A histidine in a loop near the C-terminus marks this site on transmembrane protein 254 from Patiria miniata, which is made up of loops and adjoining helices. The binder is an antibody Fv with a heavy chain (HC) and a light chain (LC). Nothing here is measured: every structure and outcome is a computed prediction.

Target sequence: MAEGSAYASYFTLPSLPWMLNILGWFYFLVGGTAFIPHLIPYEYLGPGGTCMRLINIYFPYFAISVFVPGTFAHFLEAMYSWRLCSTKGIEGSAKVKWFLSTTIFGGASLYELVTFKSHRSAHAD

Starting design: VH: QVQLVQSGAEMKKPGASVKVSCKASGYTFTDNAIHWVRQAPGQGLEWMGWINPEIGKTNYAQKFQDWVTMTRDTSINTAYMELRLRSDDTAVYYCARLNVGRGNEKSLDWGQGTLVTVSS VL: DIQMTQSPSFLSASVGDRVTITCRASQGIDDDLAWYQQKPGKAPKLLIYAADRLKRGVPSRFGGSGSGTEFTLTISSLQPEDFATYYCQQDYTDPLTFGPGTKVEIK

The predicted pose of the binder on its target:
């Protein structure tokens, strides 16, 4: 039986710093460099932006070689989060929220789910 | 900011039922289980059960299994506890939100309580 | 079900005293224990969660310790507003259970 049925609606996003870093570094910088480098304002993005621009010049397939497998890993982690929600008794809309959050934020989202201690239901009471 | 406001005191006879309401504000009502706990005069706290407001699932303490019904109305953010009363059911009935925070902070935020008096 | 017991049932103390209340669980509950303070006519108020973590806004004179089956609540310097009944509560499994309470009163 599912543990933590009292917690069936539990959901939390990753910490704000983690969300901003993933959105900025992985999606905006790496993803942007992979598909629309002409629109990325590298000159305003500090040393990380400069580094990424130089990498793209000398190793033009690097960004897509990181972005595509990384996105795939996010989906795999999201699939695992779906199973983990079932194990921890998380149901309904919360289960969908965990899947979507983990698809976007990967391990940062999954960490919050893994470390959550579900309330152990007394199956019979 | 979290606030649970319960219905007023009730006086009932044995065999009657009482329906105590608990209106939630300051958070998303469907995010957290609502627990019901009672306290007989001069005695300790006794857990009655919980309801998951999103899906309506309940878990009742064995003592109350055939006597209590917990429901909710998500359109008005209100949970209900209905109890078929016996002469020893005089108590203050509390609703409480089970809050779950980051780092596994688990805590109950309590309503003000509803005194139900059963006159034999 | 997990039975919770508390010791002592009553405690008489003076302002400034160090007070220790003990709670025992009938089986291991890791650190899934909370301490509540209740004054007459009022709902319980959370003091400590996860056995030893102080709720935000609770005075630092309150402290919790323990894991497994034995837990303590300590008030390092008792104040007039601390005369109340204290309950431990396990959140390890349903049904949630409370200790019978420890009444702390003025000597």
């Amino acid at each position: 039986m599912a543990e933590g049925s009292a917690y069936a609606s539990y959901f939390t996003l990753p910490s704000l710093p983690w969300m901003l870093n993933i959105l900025g570094w992985f999606y905006f910088l790496v993803g942007g460099t992979a598909f629309i480098p002409h629109l990325i304002p590298y000159e305003y993005l500090g040393p990380g932006g400069t580094c990424m621009r130089l990498i793209n010049i000398y190793f033009p397939y690097f960004a897509i070689s990181v972005f595509v497998p990384g996105t795939f890993a996010h989906f795999l982690e999201a699939m695992y989060s779906w199973r983990l929600c079932s194990t921890k008794g998380i149901e309904g809309s919360a289960k969908v929220k965990w899947f979507l959050s983990t698809t976007i934020f990967g391990g940062a989202s999954l960490y919050e789910l893994v470390t959550f201690k579900s309330h152990r239901s007394a199956h019979a009471d | 900011q979290v606030q649970l406001v319960q219905s007023g005191a009730e006086m009932k006879k044995p065999g009657a039922s009482v329906k105590v309401s608990c209106k939630a504000s300051g958070y998303t009502f469907t995010d957290n289980a609502i627990h019901w706990v009672r306290q007989a005069p001069g005695q300790g706290l006794e857990w009655m059960g919980w309801i998951n407001p999103e899906i309506g699932k309940t878990n009742y303490a064995q003592k109350f299994q055939d006597w209590v019904t917990m429901t909710r109305d998500t359109s008005i953010n209100t949970a209900y506890m209905e109890l078929r009363l016996r002469s020893d059911d005089t108590a203050v009935y509390y609703c409480a939100r089970l809050n779950v925070g980051r780092g596994n902070e688990k805590s109950l935020d309590w309503g003000q309580g509803t005194l139900v008096t059963v006159s034999s | 079900d997990i039975q919770m017991t508390q010791s002592p049932s009553f405690l008489s103390a003076s302002v400034g005293d160090r007070v220790t209340i003990t709670c025992r669980a009938s089986q291991g509950i890791d650190d899934d224990l909370a301490w509540y303070q209740q004054k007459p006519g009022k709902a319980p108020k959370l003091l400590i969660y996860a056995a030893d973590r102080l709720k935000r806004g609770v005075p630092s004179r309150f402290g919790g310790s323990g894991s497994g089956t034995e837990f303590t609540l300590t008030i390092s310097s008792l104040q007039p507003e601390d005369f109340a009944t204290y309950y431990c509560q396990q959140d390890y499994t349903d049904p949630l259970t409370f200790g019978p309470g420890t009444k702390v009163e003025i000597k």

Numbering runs sequentially along each chain, and residues without HC or LC belong to the target, including that histidine, H119. Each variant is built on the current lead and compared with it.

## HC W50Q and V100F

What happens when HC W50Q in CDR-H2 joins HC V100F in CDR-H3? The variant ranks lower and is set aside. In the lead, HC W50 rests against S5 and A6, while HC V100 nestles among Y7, Y10 and F116. The variant cannot be placed reliably on the target, so whether the lost indole or the added bulk is responsible remains open.

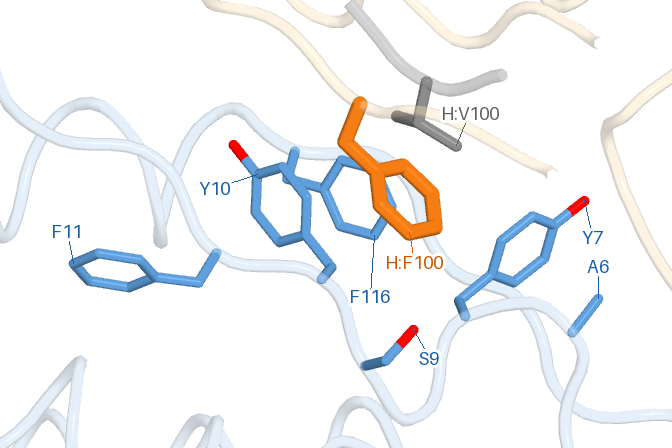
HC V100F near target Y7, Y10 and F116, with the old side chain gray, the new one orange and target residues blue. Dashes in these pictures mark polar contacts in a single prediction; the text follows the consensus of the predictions, so the two can differ.

## HC I55S and S107T

How does the design take HC I55S in CDR-H2 with HC S107T in CDR-H3? It scores above the starting design and becomes the current lead. HC I55 only grazes E91, and the serine makes no lasting contact, nor does either residue at HC 107. However, HC K57 gains a salt bridge to E91. The smaller neighbor may give the lysine room, though neither mutation is tested alone.

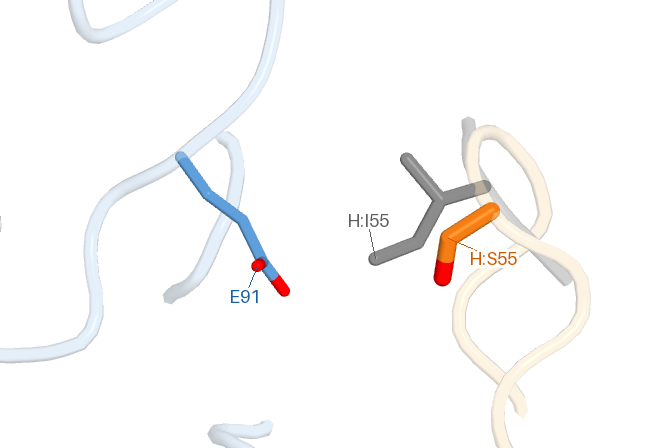
HC I55S beside target E91.

## HC L98Y

What does HC L98Y do in CDR-H3? This variant ranks higher, and the tyrosine is carried forward. Leucine packs against Y7; tyrosine keeps that contact, adds A6 and hydrogen-bonds to H119. A ring tipped with a hydroxyl seems well suited to linking the target's two terminal segments. Nearby, HC R102 gains a hydrogen bond to T12 while giving up one to the P14 backbone, and HC K106 shifts from Y7 to F116.

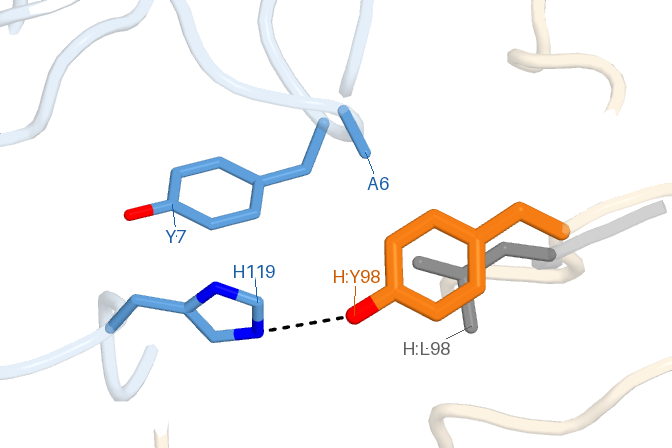
HC L98Y with target A6, Y7 and H119.

## LC D91L

How does LC D91L fare in CDR-L3? It falls far below the current lead. The aspartate hydrogen-bonds to H119 through both side chain and backbone, whereas leucine merely brushes Y7. Removing a polar partner from the histidine is the likely cost, although HC contacts also rearrange.

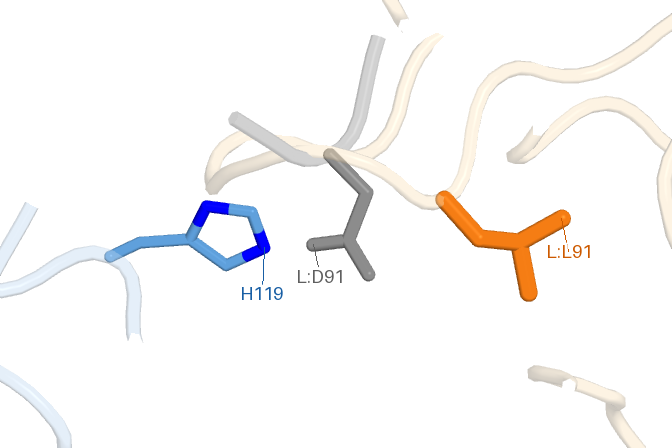
LC D91L next to target H119.

## LC D31I and L96Q

And LC D31I in CDR-L1 together with LC L96Q in CDR-L3? The pair scores below the lead. Isoleucine cannot keep the salt bridge from LC D31 to K117, and glutamine loses the faint touch of LC L96 on H119. HC Y98 also slips off A6. Either mutation could account for the drop.

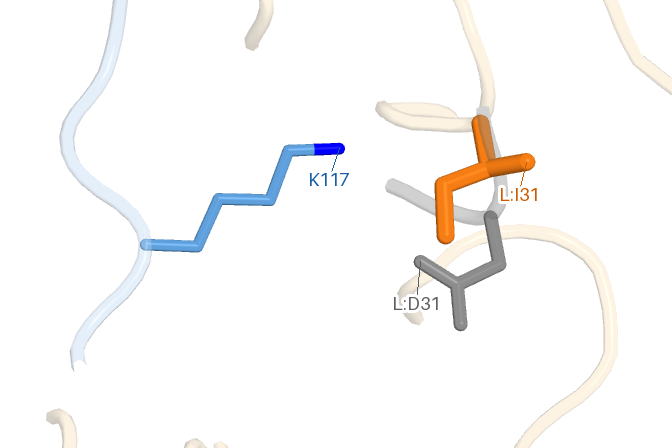
LC D31I next to target K117.

## LC D94Y

What comes of LC D94Y in CDR-L3? The design ranks much lower. In the current lead, the aspartate hardly reaches H119; tyrosine packs against it, while HC R102 loses its hydrogen bond to T12. These contacts do not explain so large a drop, though the ring may be too bulky here.

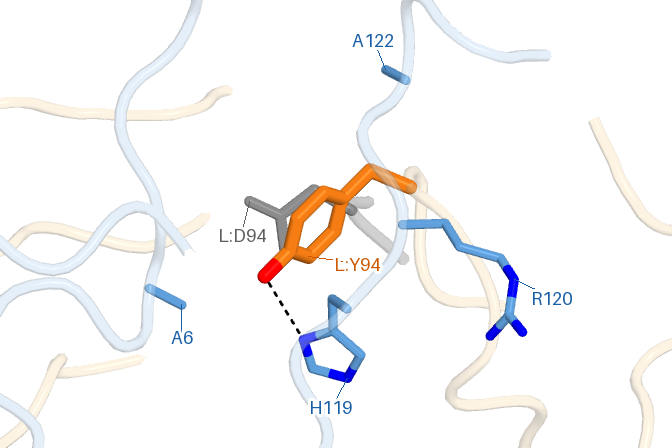
LC D94Y among target A6, H119, R120 and A122.

## HC T30Y

Does HC T30Y in CDR-H1 change the picture? The variant ranks about level, and the lead stands. The backbone hydrogen bond from HC T30 to S9 fades to a glancing contact, while LC D30 picks up a salt bridge to K117. The position appears tolerant, with little for a ring to grip.

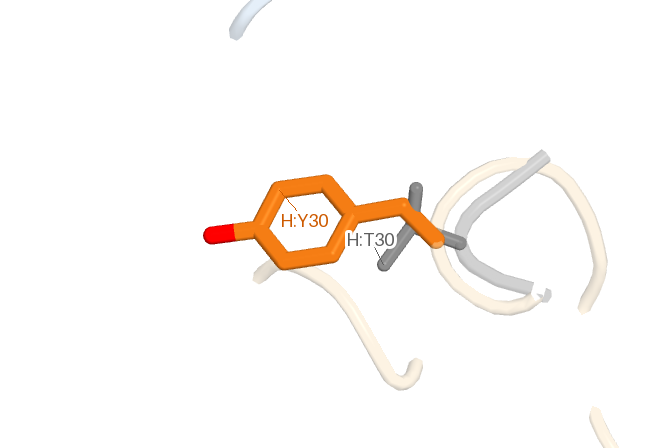
HC T30Y, with no target residue close enough to be drawn.

## HC K57Y and V100H

Where do HC K57Y in CDR-H2 and HC V100H in CDR-H3 leave the design? They put it far below the lead. Tyrosine trades the E91 salt bridge for packing on E3 and G4. Histidine keeps Y10 but loses Y7 and F116. A compact, nonpolar side chain may fit that aromatic cluster best, consistent with the earlier phenylalanine variant, but neither replacement for valine is tested alone.

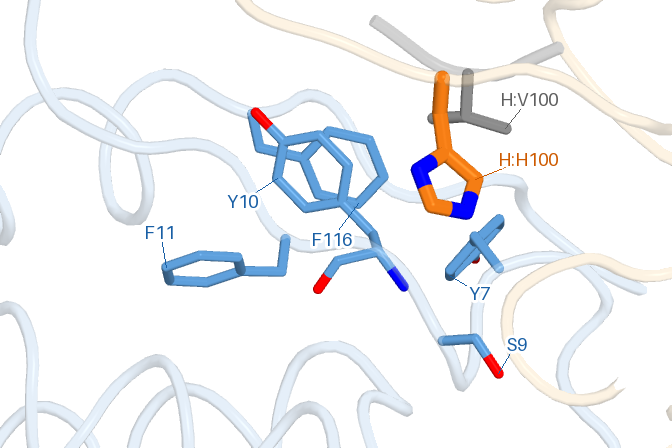
HC V100H with target Y7, Y10 and F116.

## HC K57G and G101V, LC D91N

What if HC K57G, HC G101V and LC D91N come together? This combination ranks far lower. Glycine gives up the E91 salt bridge, and valine in CDR-H3 skims Y10 just as the original glycine does. Asparagine at LC 91 keeps the backbone hydrogen bond to H119 but loses the side-chain one. The aspartate's charge may therefore matter, though the other mutations cloud that reading.

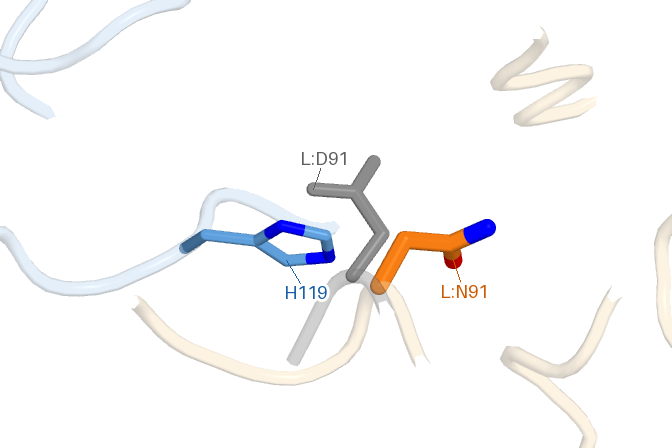
LC D91N beside target H119.

## HC R102E and LC Y92N

How does HC R102E in CDR-H3 work alongside LC Y92N in CDR-L3? The result scores far below the lead. Arginine forms a salt bridge with E112 and hydrogen-bonds to T12 and the L13 backbone; glutamate holds none of these and is probably repelled by E112. LC N92 keeps the backbone pairing with R120 and replaces packing with a hydrogen bond. The charge reversal is the likelier cause, but it is not isolated.

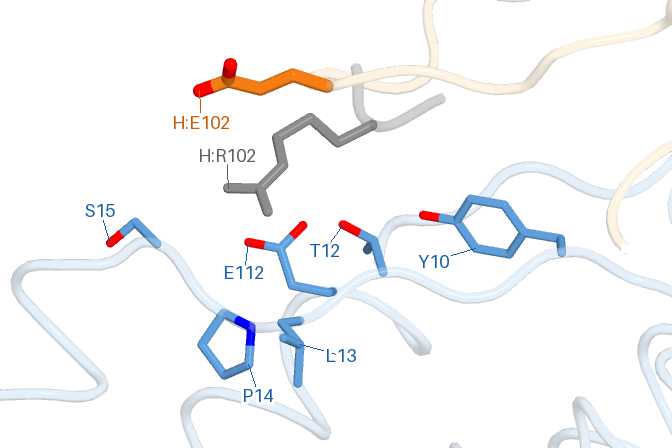
HC R102E near target T12, L13 and E112.

## LC D31Q

What is the effect of LC D31Q in CDR-L1? The ranking is essentially unchanged, so the lead keeps its aspartate. Glutamine lets go of K117, but LC D30 forms a salt bridge in its place. Neighboring acids seem able to cover for one another. The earlier drop with LC D31I and L96Q therefore probably involves more than the lost charge.

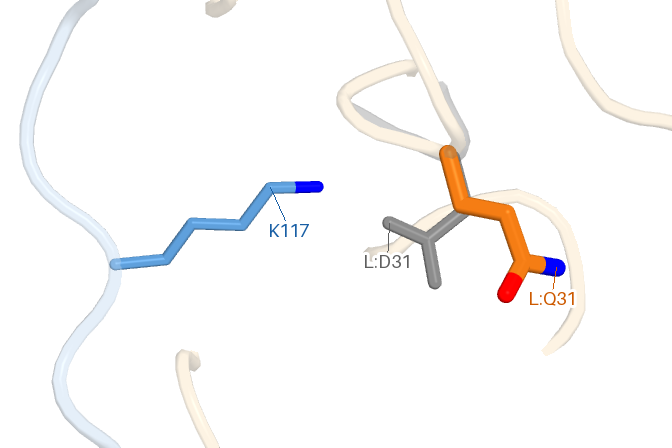
LC D31Q near target K117.

## HC G101A and LC Y92L

What follows from HC G101A in CDR-H3 plus LC Y92L in CDR-L3? The variant scores on a par with the lead and is not adopted. Alanine, like glycine, only skims Y10. Leucine loses the tyrosine's packing on R120 but preserves the backbone hydrogen bond, suggesting that the main chain does the useful work at LC 92.

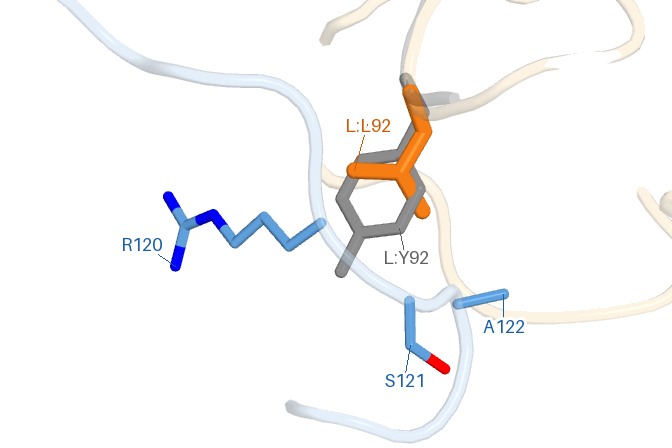
LC Y92L with target R120, S121 and A122.

## LC D91L and T93L

How do LC D91L and LC T93L behave together in CDR-L3? They rank far lower than the lead. LC 91 again loses its hydrogen bonds to H119, and LC 93 exchanges a hydrogen bond to the R120 backbone for a slight touch on H119. Since LC D91L alone causes a large drop, little can be concluded about LC T93L.

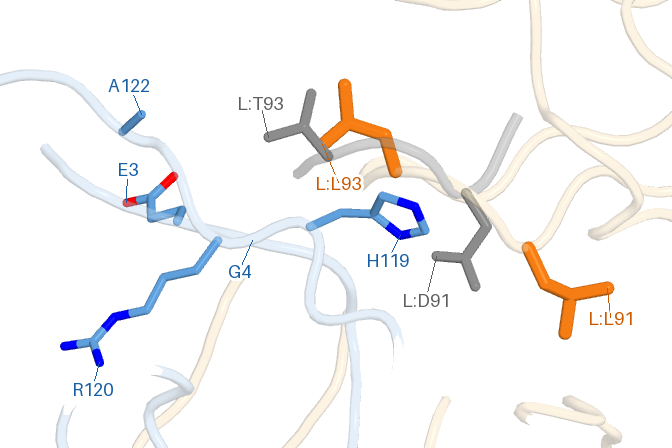
LC T93L and D91L near target H119, R120 and A122.

## LC D30P and D91P

What about LC D30P in CDR-L1 with LC D91P in CDR-L3? The design lands far below the lead. The salt bridge from LC D30 to R120 disappears, as do the bonds from LC D91 to H119. HC N104 also releases the T115 and K117 backbone, and LC D32 loses K117. Prolines remove the charges and restrict the backbone, so the loops may be reshaped.

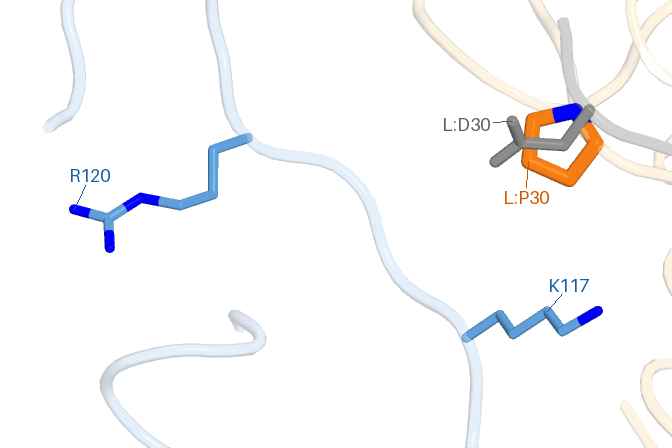
LC D30P near target K117 and R120.

## HC E54D

What does HC E54D do in CDR-H2? The variant ranks much lower. Glutamate hydrogen-bonds to S9 and to both the side chain and backbone of S93; with aspartate, no dependable binding arrangement is predicted. The charge is the same and the side chain one carbon shorter, so reach is probably what counts.

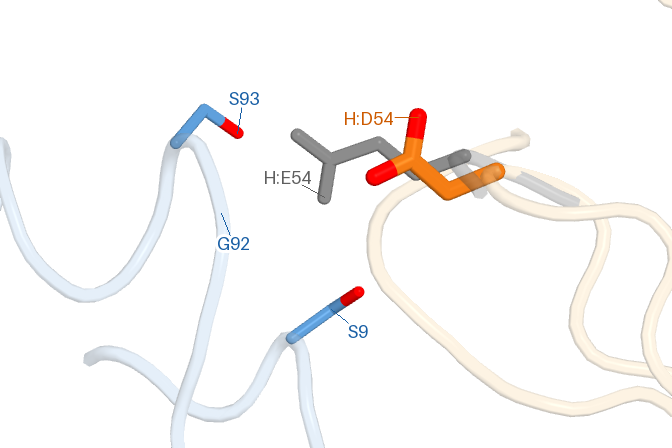
HC E54D with target S9, G92 and S93.

## HC E105R, LC D94N and P95V

How does HC E105R in CDR-H3 combine with LC D94N and P95V in CDR-L3? The variant scores above the lead and replaces it. Where aspartate scarcely meets H119, LC N94 hydrogen-bonds to it and to the backbone of G4 and A6. An amide can both donate and accept hydrogen bonds, which may suit this junction. HC 105 and LC 95 make no lasting target contact before or after, but could influence loop shape, so the credit cannot be assigned. LC T93 also moves from the R120 backbone to S121.

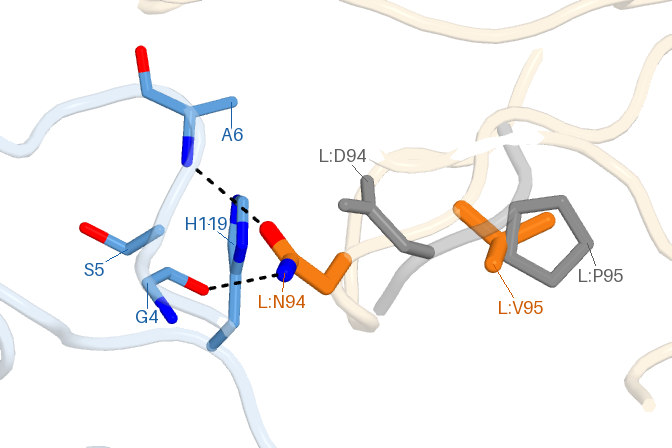
LC D94N and P95V near target G4, S5, A6 and H119.

## What the target wants

That variant is the best overall and ranks far higher than the start, with a confidently predicted interface. It carries HC I55S, L98Y, E105R and S107T, plus LC D94N and P95V.

Final design: VH: QVQLVQSGAEMKKPGASVKVSCKASGYTFTDNAIHWVRQAPGQGLEWMGWINPESGKTNYAQKFQDWVTMTRDTSINTAYMELRLRSDDTAVYYCARYNVGRGNRKTLDWGQGTLVTVSS VL: DIQMTQSPSFLSASVGDRVTITCRASQGIDDDLAWYQQKPGKAPKLLIYAADRLKRGVPSRFGGSGSGTEFTLTISSLQPEDFATYYCQQDYTNVLTFGPGTKVEIK

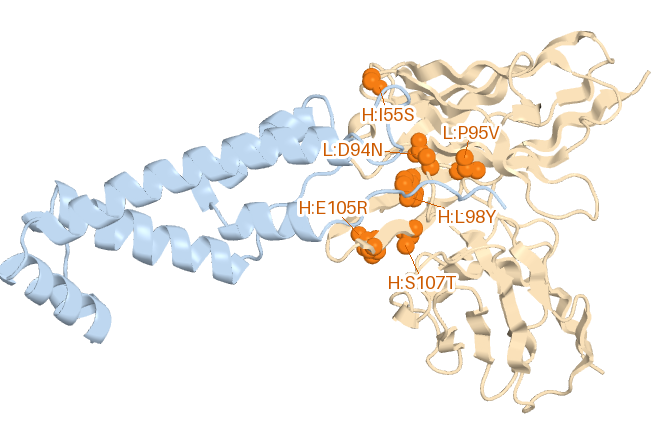
The whole final complex, with the target pale blue, the binder pale orange and side chains that differ from the start as orange spheres.

The predictions favor hydrogen-bonding partners around H119: tyrosine at HC 98, probably asparagine at LC 94, and aspartate at LC 91. Every variant replacing that aspartate ranks far lower, although it is not among the final model's main contacts. HC 54 needs glutamate's reach toward S9 and S93.

With less certainty, they favor compact valine at HC 100 among Y7, Y10 and F116, and tryptophan at HC 50 over the N-terminal loop. Charges are best kept complementary, with HC R102 facing E112, HC K57 facing E91 and the CDR-L1 acids around K117. HC 30 and LC 92 appear more forgiving.

For predicted binding, avoid leucine at LC 91, tyrosine at LC 94 and a shortened acid at HC 54, and be wary of rings at HC 100, a negative charge at HC 102 and prolines at LC 30 and 91.